# Mutating a minibinder against a Streptomyces proline dehydrogenase

The target was a proline dehydrogenase from an unclassified Streptomyces, possibly a single domain of it.

Target sequence: MEWMTLAGTGLGAIVGVGATLLADRVRWKRESRAREQETLRLLYVKYLEAIASARDEISRASADVGQPVDERRLAANQAMRDHEVFAKQYQLELSAPPAVVELVVSATQGLVDYRDAVVSGATREDEACTAARRAFRAARKTLMDAMRATLAPTR

Starting design, a 66-residue minibinder: QEEILEELENALTNAKLEILMKYFDEEDDDDDDDDPGFSSKVKPAIDSVSKKIVDEFAFKLLLSSQ

Modelled complex:
């Protein structure tokens, strides 16, 4: 091994350690912010999937007039439990900005109101159900706009 | 390998969120009294894109295992 090769390797290691220490500080700060955004996106996905799946099951219960009324009521009640809508709302309450949390509560309330219409005996085409579905869509749209506002834009 | 798996999870989350947002935007354009299509249309689309992303990362893992 030549002396100049050994000296170059040694100098490179010293510079590499210094650059690594500086890069670690910058990377840590960037990674912490990115991790917060990734967590928020994950919670948004979980909640949106939950309310979409629960809405589908409530709608199916409202349309399944061949089942006894008590079974339709039980299915509508179970839809929100099956998809853990309140648990996912609670996770957002812990992590999301207050403006998003407020709209999550409103969107969940819209879904609860739809469920309650079906539990009261309304069917798919009844005004109680059509009005509840429309109100839920409006609340969800407002929520999604707020969610977009909280996510980092692409440069 | 753990960094590749974290990238996979993030890619899946971003793709799912984009599909969900697009589906709900299109639903809001019309006053839709039809059955919602999440379970029959949107979830299969999410699963299909998710599978493609997983397959791409599987190739990355194979290449990195040299």
């Amino acid at each position: 091994m030549e002396w100049m090769t050994l000296a170059g390797t040694g100098l490179g290691a010293i510079v590499g350690v210094g650059a690594t220490l500086l890069a670690d500080r910058v990377r840590w700060k960037r990674e912490s912010r990115a991790r917060e955004q990734e967590t928020l996106r994950l919670l948004y996905v979980k909640y949106l999937e939950a309310i979409a799946s629960a809405r589908d099951e409530i709608s199916r219960a409202s349309a399944d007039v061949g089942q006894p009324v008590d079974e339709r009521r039980l299915a509508a009640n179970q839809a929100m439990r099956d998809h853990e809508v309140f648990a996912k709302q609670y996770q957002l309450e812990l992590s999301a900005p207050p403006a998003v949390v407020e709209l999550v509560v409103s969107a969940t309330q819209g879904l609860v109101d739809y469920r309650d219409a079906v539990v009261s005996g309304a069917t798919r085409e009844d005004e109680a159900c059509t009005a509840a579905r429309r109100a839920f869509r409006a609340a969800r749209k407002t929520l999604m706009d707020a969610m977009r506002a909280t996510l980092a834009p692409t440069r | 390998q753990e960094e590749i798996l974290e990238e996979l999870e993030n890619a899946l989350t971003n793709a799912k969120l984009e599909i969900l947002m697009k589906y709900f935007d299109e639903e809001d354009d019309d006053d839709d009294d039809d059955d919602p299509g999440f379970s029959s249309k949107v979830k299969p689309a999410i699963d299909s894109v998710s599978k493609k992303i997983v397959d791409e990362f599987a190739f990355k893992l194979l290449l990195s295992s040299q």

All structures and outcomes were computed rather than measured, with each effect inferred by comparing predicted interfaces.

The binder began with its first helix lying across a helical face of the target. Binder N10 hydrogen-bonded to target E38, and binder T13, K16, L17 and L20 covered target R41, L42, V45 and E49. Further along, binder M21 met target M147 and R148, while binder F24 sat among target L48, A52, R140 and M144.

The acidic end of this helix and the following loop faced a cluster of arginines. Binder D25 paired with target R148, binder E27 with target R55 and R140, and loop aspartates with target R124 and R137. At the start of the second helix, binder F38 and S39 hydrogen-bonded to target D56.

## Step 1: N14R/G37N

N14R/G37N was flagged as raising predicted affinity and became the incumbent. In the first helix, binder N14 had only grazed target R41. The longer, positive arginine formed a salt bridge with target E38 and lay against R41 despite their like charges. Binder loop position 37 stayed in marginal contact with target D56.

Binder E27 and D30 gained backbone hydrogen bonds with target R137, as did binder D34 with target R124. Target E38 lost both its hydrogen bond to binder N10 and its like-charge neighbour, binder E6. The new salt bridge was a plausible source of the gain, but neither mutation was tested alone.

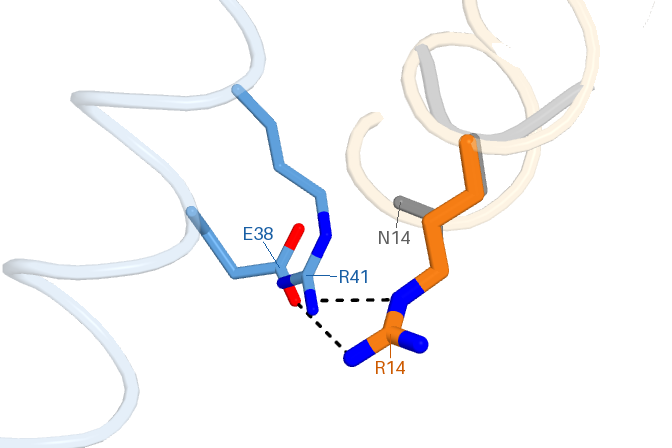
Binder N14R beside target E38 and R41, with the old side chain gray, the new one orange and target residues blue. Throughout, dashed lines are the polar contacts of just the one model drawn; some don't hold up in repeat predictions, and the text doesn't count them.

## Step 2: N10R/D33Q

With N10R/D33Q applied, binding was predicted to stay about the same, and the incumbent remained. Arginine at binder position 10 rested against target E38 as asparagine had, without forming a salt bridge. In the binder loop, neutral Q33 gave up the aspartate's bridges to target R133 and R137. Neighbouring aspartates may have made that charge dispensable.

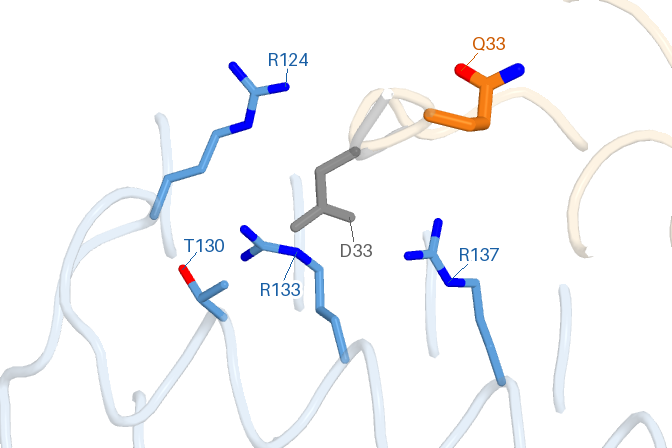
Binder D33Q with target R124, T130, R133 and R137.

## Step 3: L20F/E27I

Variant L20F/E27I was annotated as lowering predicted affinity and was dropped. In the first helix, the bulkier F20 traded target V45 for L48 while still touching target E49. Binder I27 made no lasting contact, forfeiting the glutamate's salt bridges to target R55 and R140. The pose shifted, and binder Y23 lost a hydrogen bond to target R55. Removing an acid from between two arginines was a likely cost, although the larger ring could also have contributed.

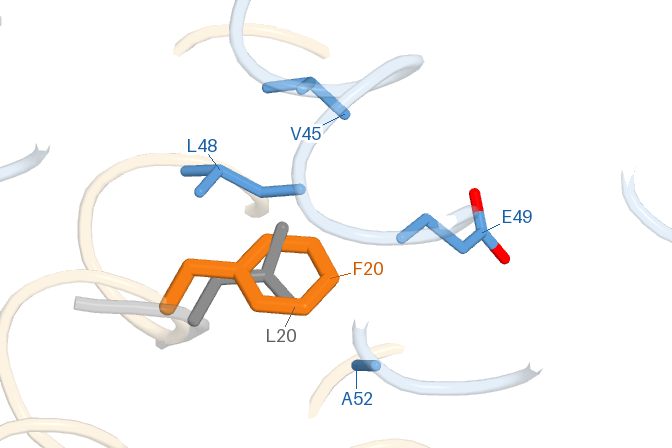
Binder L20F with target V45, L48, E49 and A52.

## Step 4: I46K

The predicted binding verdict on I46K was far worse, so the incumbent stood. Binder I46, in the second helix, had only brushed target E49, and lysine found no stable partner. Contacts changed at a distance: binder L17 gained target Y44, while binder D30 and P36 lost interactions with target R137 and D56, respectively. The local contacts did not explain so large a loss. A charge in place of a hydrophobic side chain may have disturbed the packing between the binder's own helices.

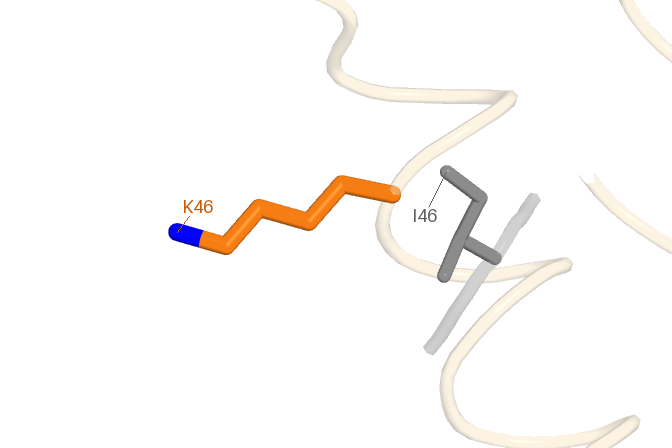
Binder I46K, with the old binder laid onto the new pose and no target residue near enough to draw.

## Step 5: T13M/L20R

Predicted affinity went down for T13M/L20R, and this first-helix pair was discarded. Binder M13 kept target L42 but exchanged R41 for V45. Binder R20 formed a salt bridge with target E49 and gave up the leucine's contact with target V45. The new bridge did not yield a better design, perhaps because position 20 also faced nonpolar surface better suited to leucine. The two effects were not separated.

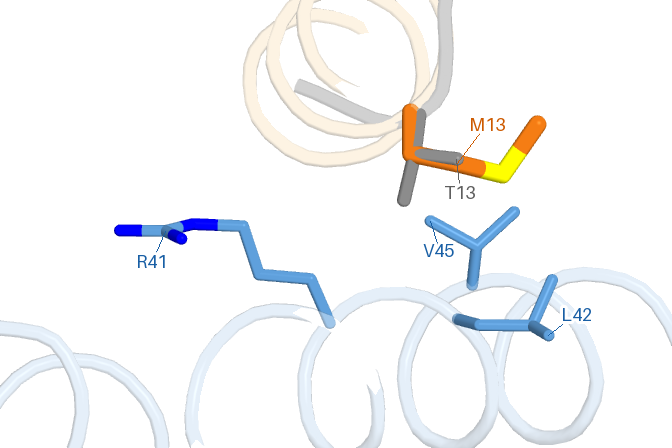
Binder T13M with target R41, L42 and V45.

## Step 6: T13L/E27L

When T13L/E27L was applied, binding was predicted to weaken, and neither mutation was kept. Binder L13 retained target R41 and L42 and added V45. Binder L27 could lean on target R55 but could not form the salt bridges to R55 and R140. As in step 3, a hydrophobic residue at position 27 accompanied a loss, suggesting that the charge mattered, though a second mutation again clouded the reading.

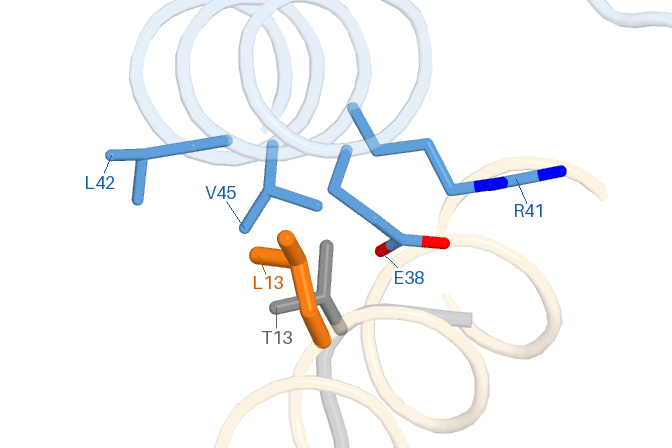
Binder T13L with target E38, R41, L42 and V45.

## Step 7: D25E

Variant D25E was classed as preserving predicted affinity and was not adopted. Near the end of the first helix, glutamate kept the salt bridge to target R148 and added some packing against it. Either acid apparently reached this flexible arginine well enough.

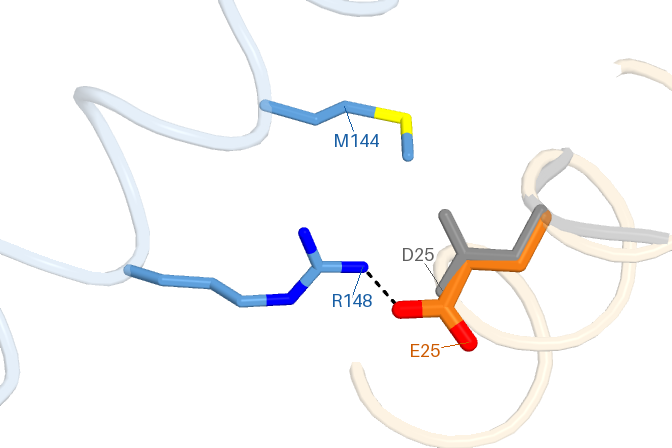
Binder D25E with target M144 and R148.

## Step 8: E6W

For E6W, the verdict on computed binding was steady, leaving the incumbent in place. Early in the first helix, binder E6 had formed a salt bridge with target R35 in the incumbent. Tryptophan only skimmed target R35 and E38. This peripheral bridge seemed to matter little, and the large ring found no pocket.

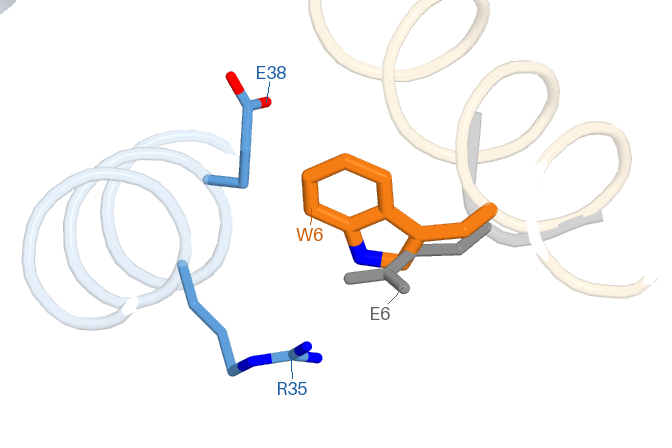
Binder E6W with target R35 and E38.

## Step 9: N10K

Predicted affinity was flat for N10K, which was not carried forward. Like asparagine, and like the arginine of step 2, lysine at this first-helix position lay against target E38 without a salt bridge. Placing opposite charges near each other was not enough to pair them.

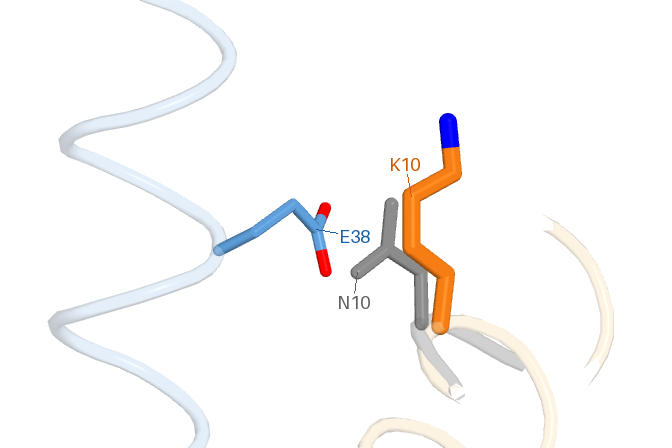
Binder N10K with target E38.

## Step 10: E6P/L17Y

With E6P/L17Y in the first helix, binding was expected to persist about unchanged, and the incumbent stayed. Proline removed the bridge to target R35. Binder Y17 kept the leucine's contacts with target R41 and V45 and extended to target Y44 and L151. Meanwhile, binder M21 lost target M147 and binder F38 lost target E49, so gains and losses may have cancelled.

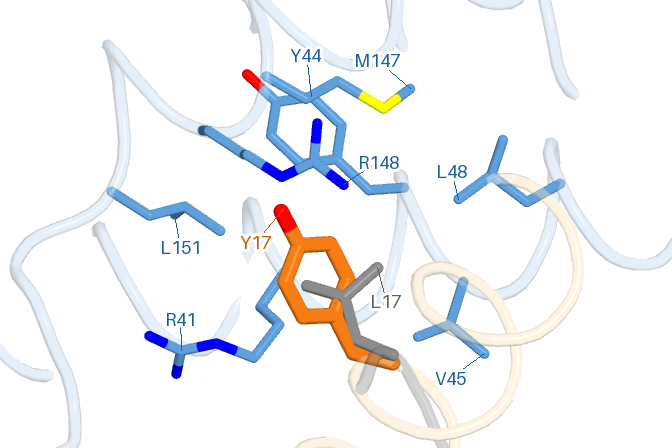
Binder L17Y with target R41, Y44, V45, L48, M147, R148 and L151.

## Step 11: K16A/M21I

Variant K16A/M21I was marked as affinity-lowering in the prediction and was rejected. Binder A16 scarcely reached target V45, against which the lysine had rested. The shorter, branched I21 kept target M144 and R148 but lost M147. Binder L20 also came away from target E49, and binder E2 approached the like-charged target D24. Both mutations shortened side chains on the first helix, so thinner packing was a reasonable explanation, with each one's share unknown.

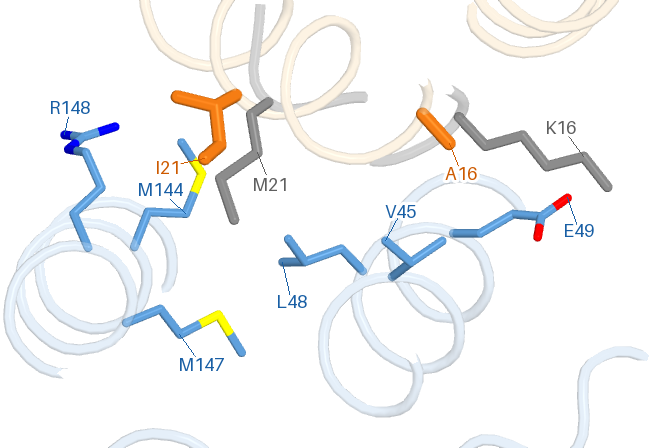
Binder M21I and K16A with target V45, L48, E49, M144, M147 and R148.

## Step 12: K16M/D25L

The modelled verdict on K16M/D25L was much weaker binding, and the incumbent was retained. Binder M16 touched target L11 and V15 as well as V45. Binder L25 settled against target M144, but the salt bridge to target R148 was gone. In the middle of the interface, binder L20 and F24 lost target E49 and L48, respectively. The new hydrophobic contacts apparently could not replace the charge pair and central packing, though neither mutation was isolated.

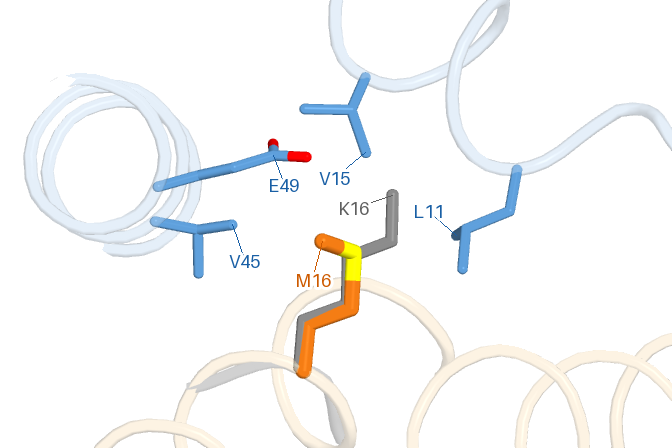
Binder K16M with target L11, V15, V45 and E49, the old binder laid onto the new pose.

## Step 13: D33S/D34E

D33S/D34E was flagged as level in predicted affinity and was set aside. In the binder loop, S33 replaced salt bridges to target R133 and R137 with a backbone hydrogen bond to R137. Binder E34 kept its links to target R124 and R133 but lost the bridge to target R55. As in step 2, the acid-rich loop seemed able to spare individual charge pairs.

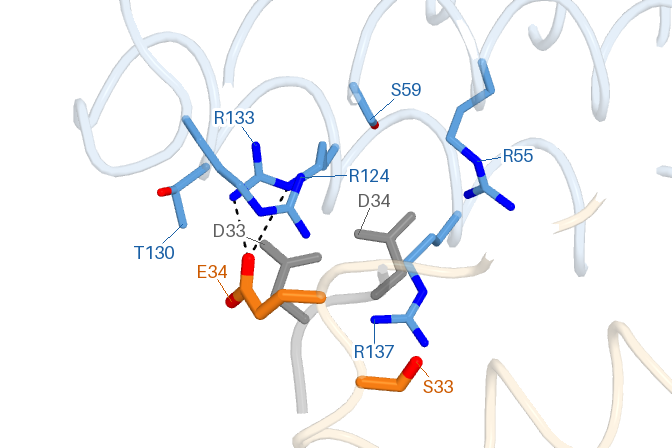
Binder D34E and D33S with target R55, S59, R124, T130, R133 and R137.

## Step 14: P44A

When P44A was applied, binding was predicted to strengthen, and the variant became the incumbent. Neither proline nor alanine at this second-helix position made lasting contact with the target. Elsewhere, binder L20 gained target L48, and binder S39 settled against target A52 and S53.

Proline lacks the backbone NH needed for helical hydrogen bonding, so alanine may have regularised the helix and reseated the binder. Binder P36 and F38 lost some packing, and the hydrogen bond from binder Y23 to target R55 disappeared, which argued against blaming earlier losses on that bond alone.

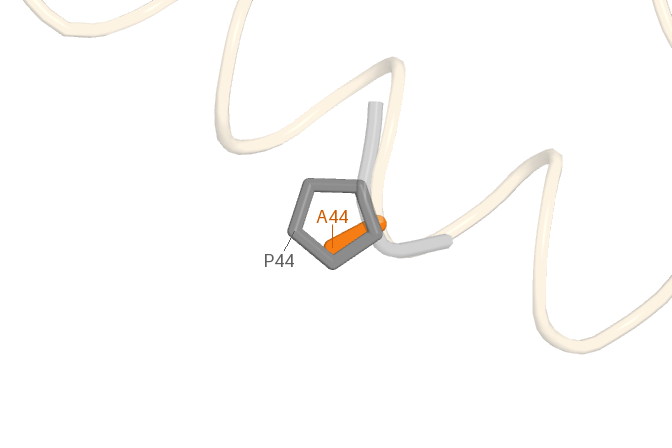
Binder P44A, with no target residue close enough to draw.

## Step 15: E27G

Variant E27G was annotated as reducing predicted affinity relative to the new incumbent and was dropped. Glycine removed the salt bridges to target R55 and R140, and binder D28 lost its bridge to target R137. This single mutation supported what steps 3 and 6 had suggested about the value of an acid here, although glycine may also have loosened the end of the first helix.

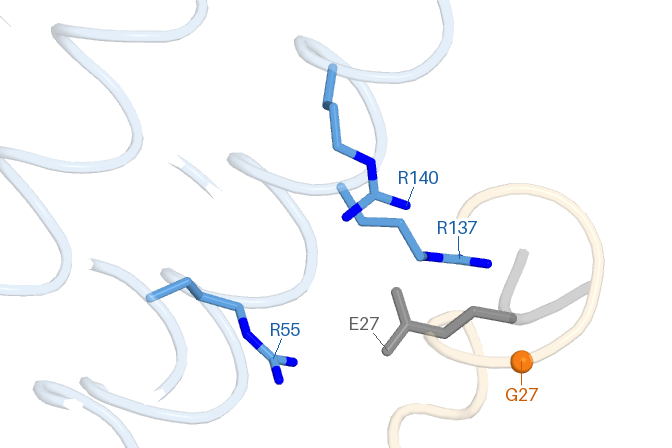
Binder E27G with target R55, R137 and R140.

## Step 16: S39A

The predicted binding verdict on S39A was steady, so serine stayed. At the start of the second helix, alanine preserved the packing against target A52 and S53 and the backbone hydrogen bond to target D56. Only the hydroxyl's bond to D56 was lost, and it appeared to contribute little.

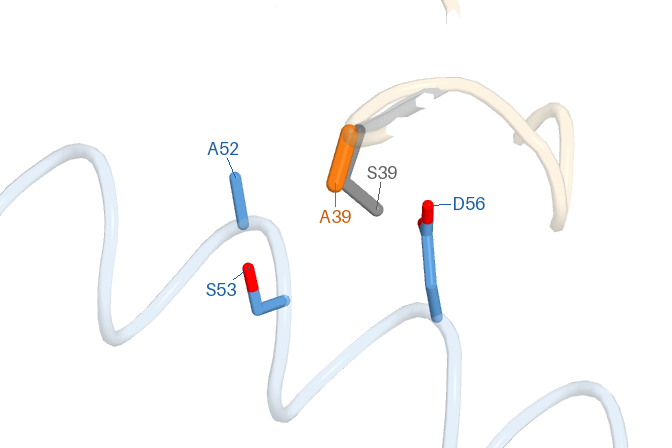
Binder S39A with target A52, S53 and D56.

## Step 17: D25E

Predicted affinity was again flat for D25E, now tested alongside the retained P44A, and the incumbent stood. Glutamate maintained the aspartate's salt bridge to target R148. As in step 7, side-chain length seemed unimportant while the charge remained.

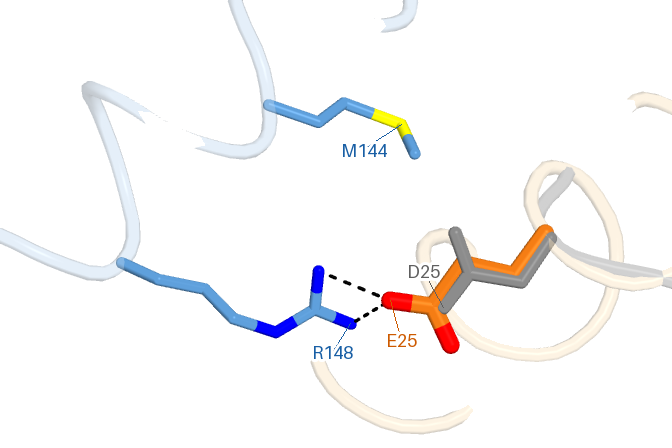
Binder D25E beside target M144 and R148.

## The resulting design

The best design carried N14R/G37N/P44A. It was predicted to bind far better than the starting design, and its interface was modelled with confidence.

Final sequence: QEEILEELENALTRAKLEILMKYFDEEDDDDDDDDPNFSSKVKAAIDSVSKKIVDEFAFKLLLSSQ

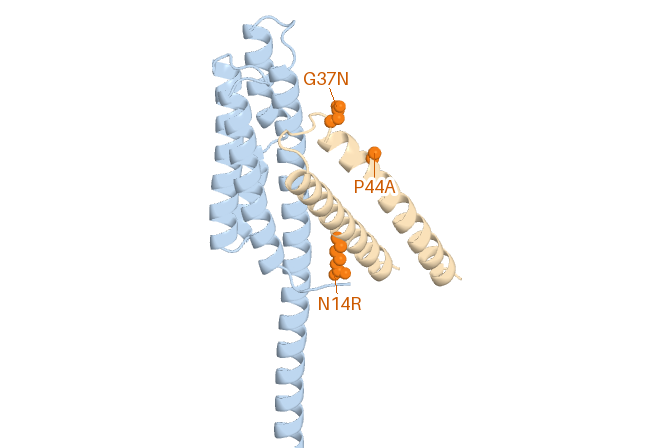
The whole final complex, with the target pale blue, the binder pale orange and side chains that differ from the start as orange spheres.

## What this target wants from a binder

The predictions favored a helix with a nonpolar stripe flanked by complementary charges. Binder L17, L20, M21 and F24 covered target V45, L48, A52, M144 and M147, with binder T13 and K16 packing alongside. At one end, the favored design placed binder R14 against target E38, a change introduced together with N37. At the other, it had either acid at binder position 25 for target R148, and glutamate at position 27 for target R55 and R140.

Beyond that helix, the predictions tolerated some changes in the acidic loop and accepted serine or alanine at binder position 39. They preferred alanine to proline at 44 and isoleucine to lysine at 46, probably for the sake of the binder's own fold.

The clearest changes to avoid were lysine at binder position 46 and loss of the acid at 27. Paired mutations that shortened positions 16 and 21, made 16 and 25 hydrophobic, enlarged 13 or replaced L20 were also disfavored. Extra contacts did not reliably improve predicted binding, especially when they came at the expense of central packing or the salt bridges beside it.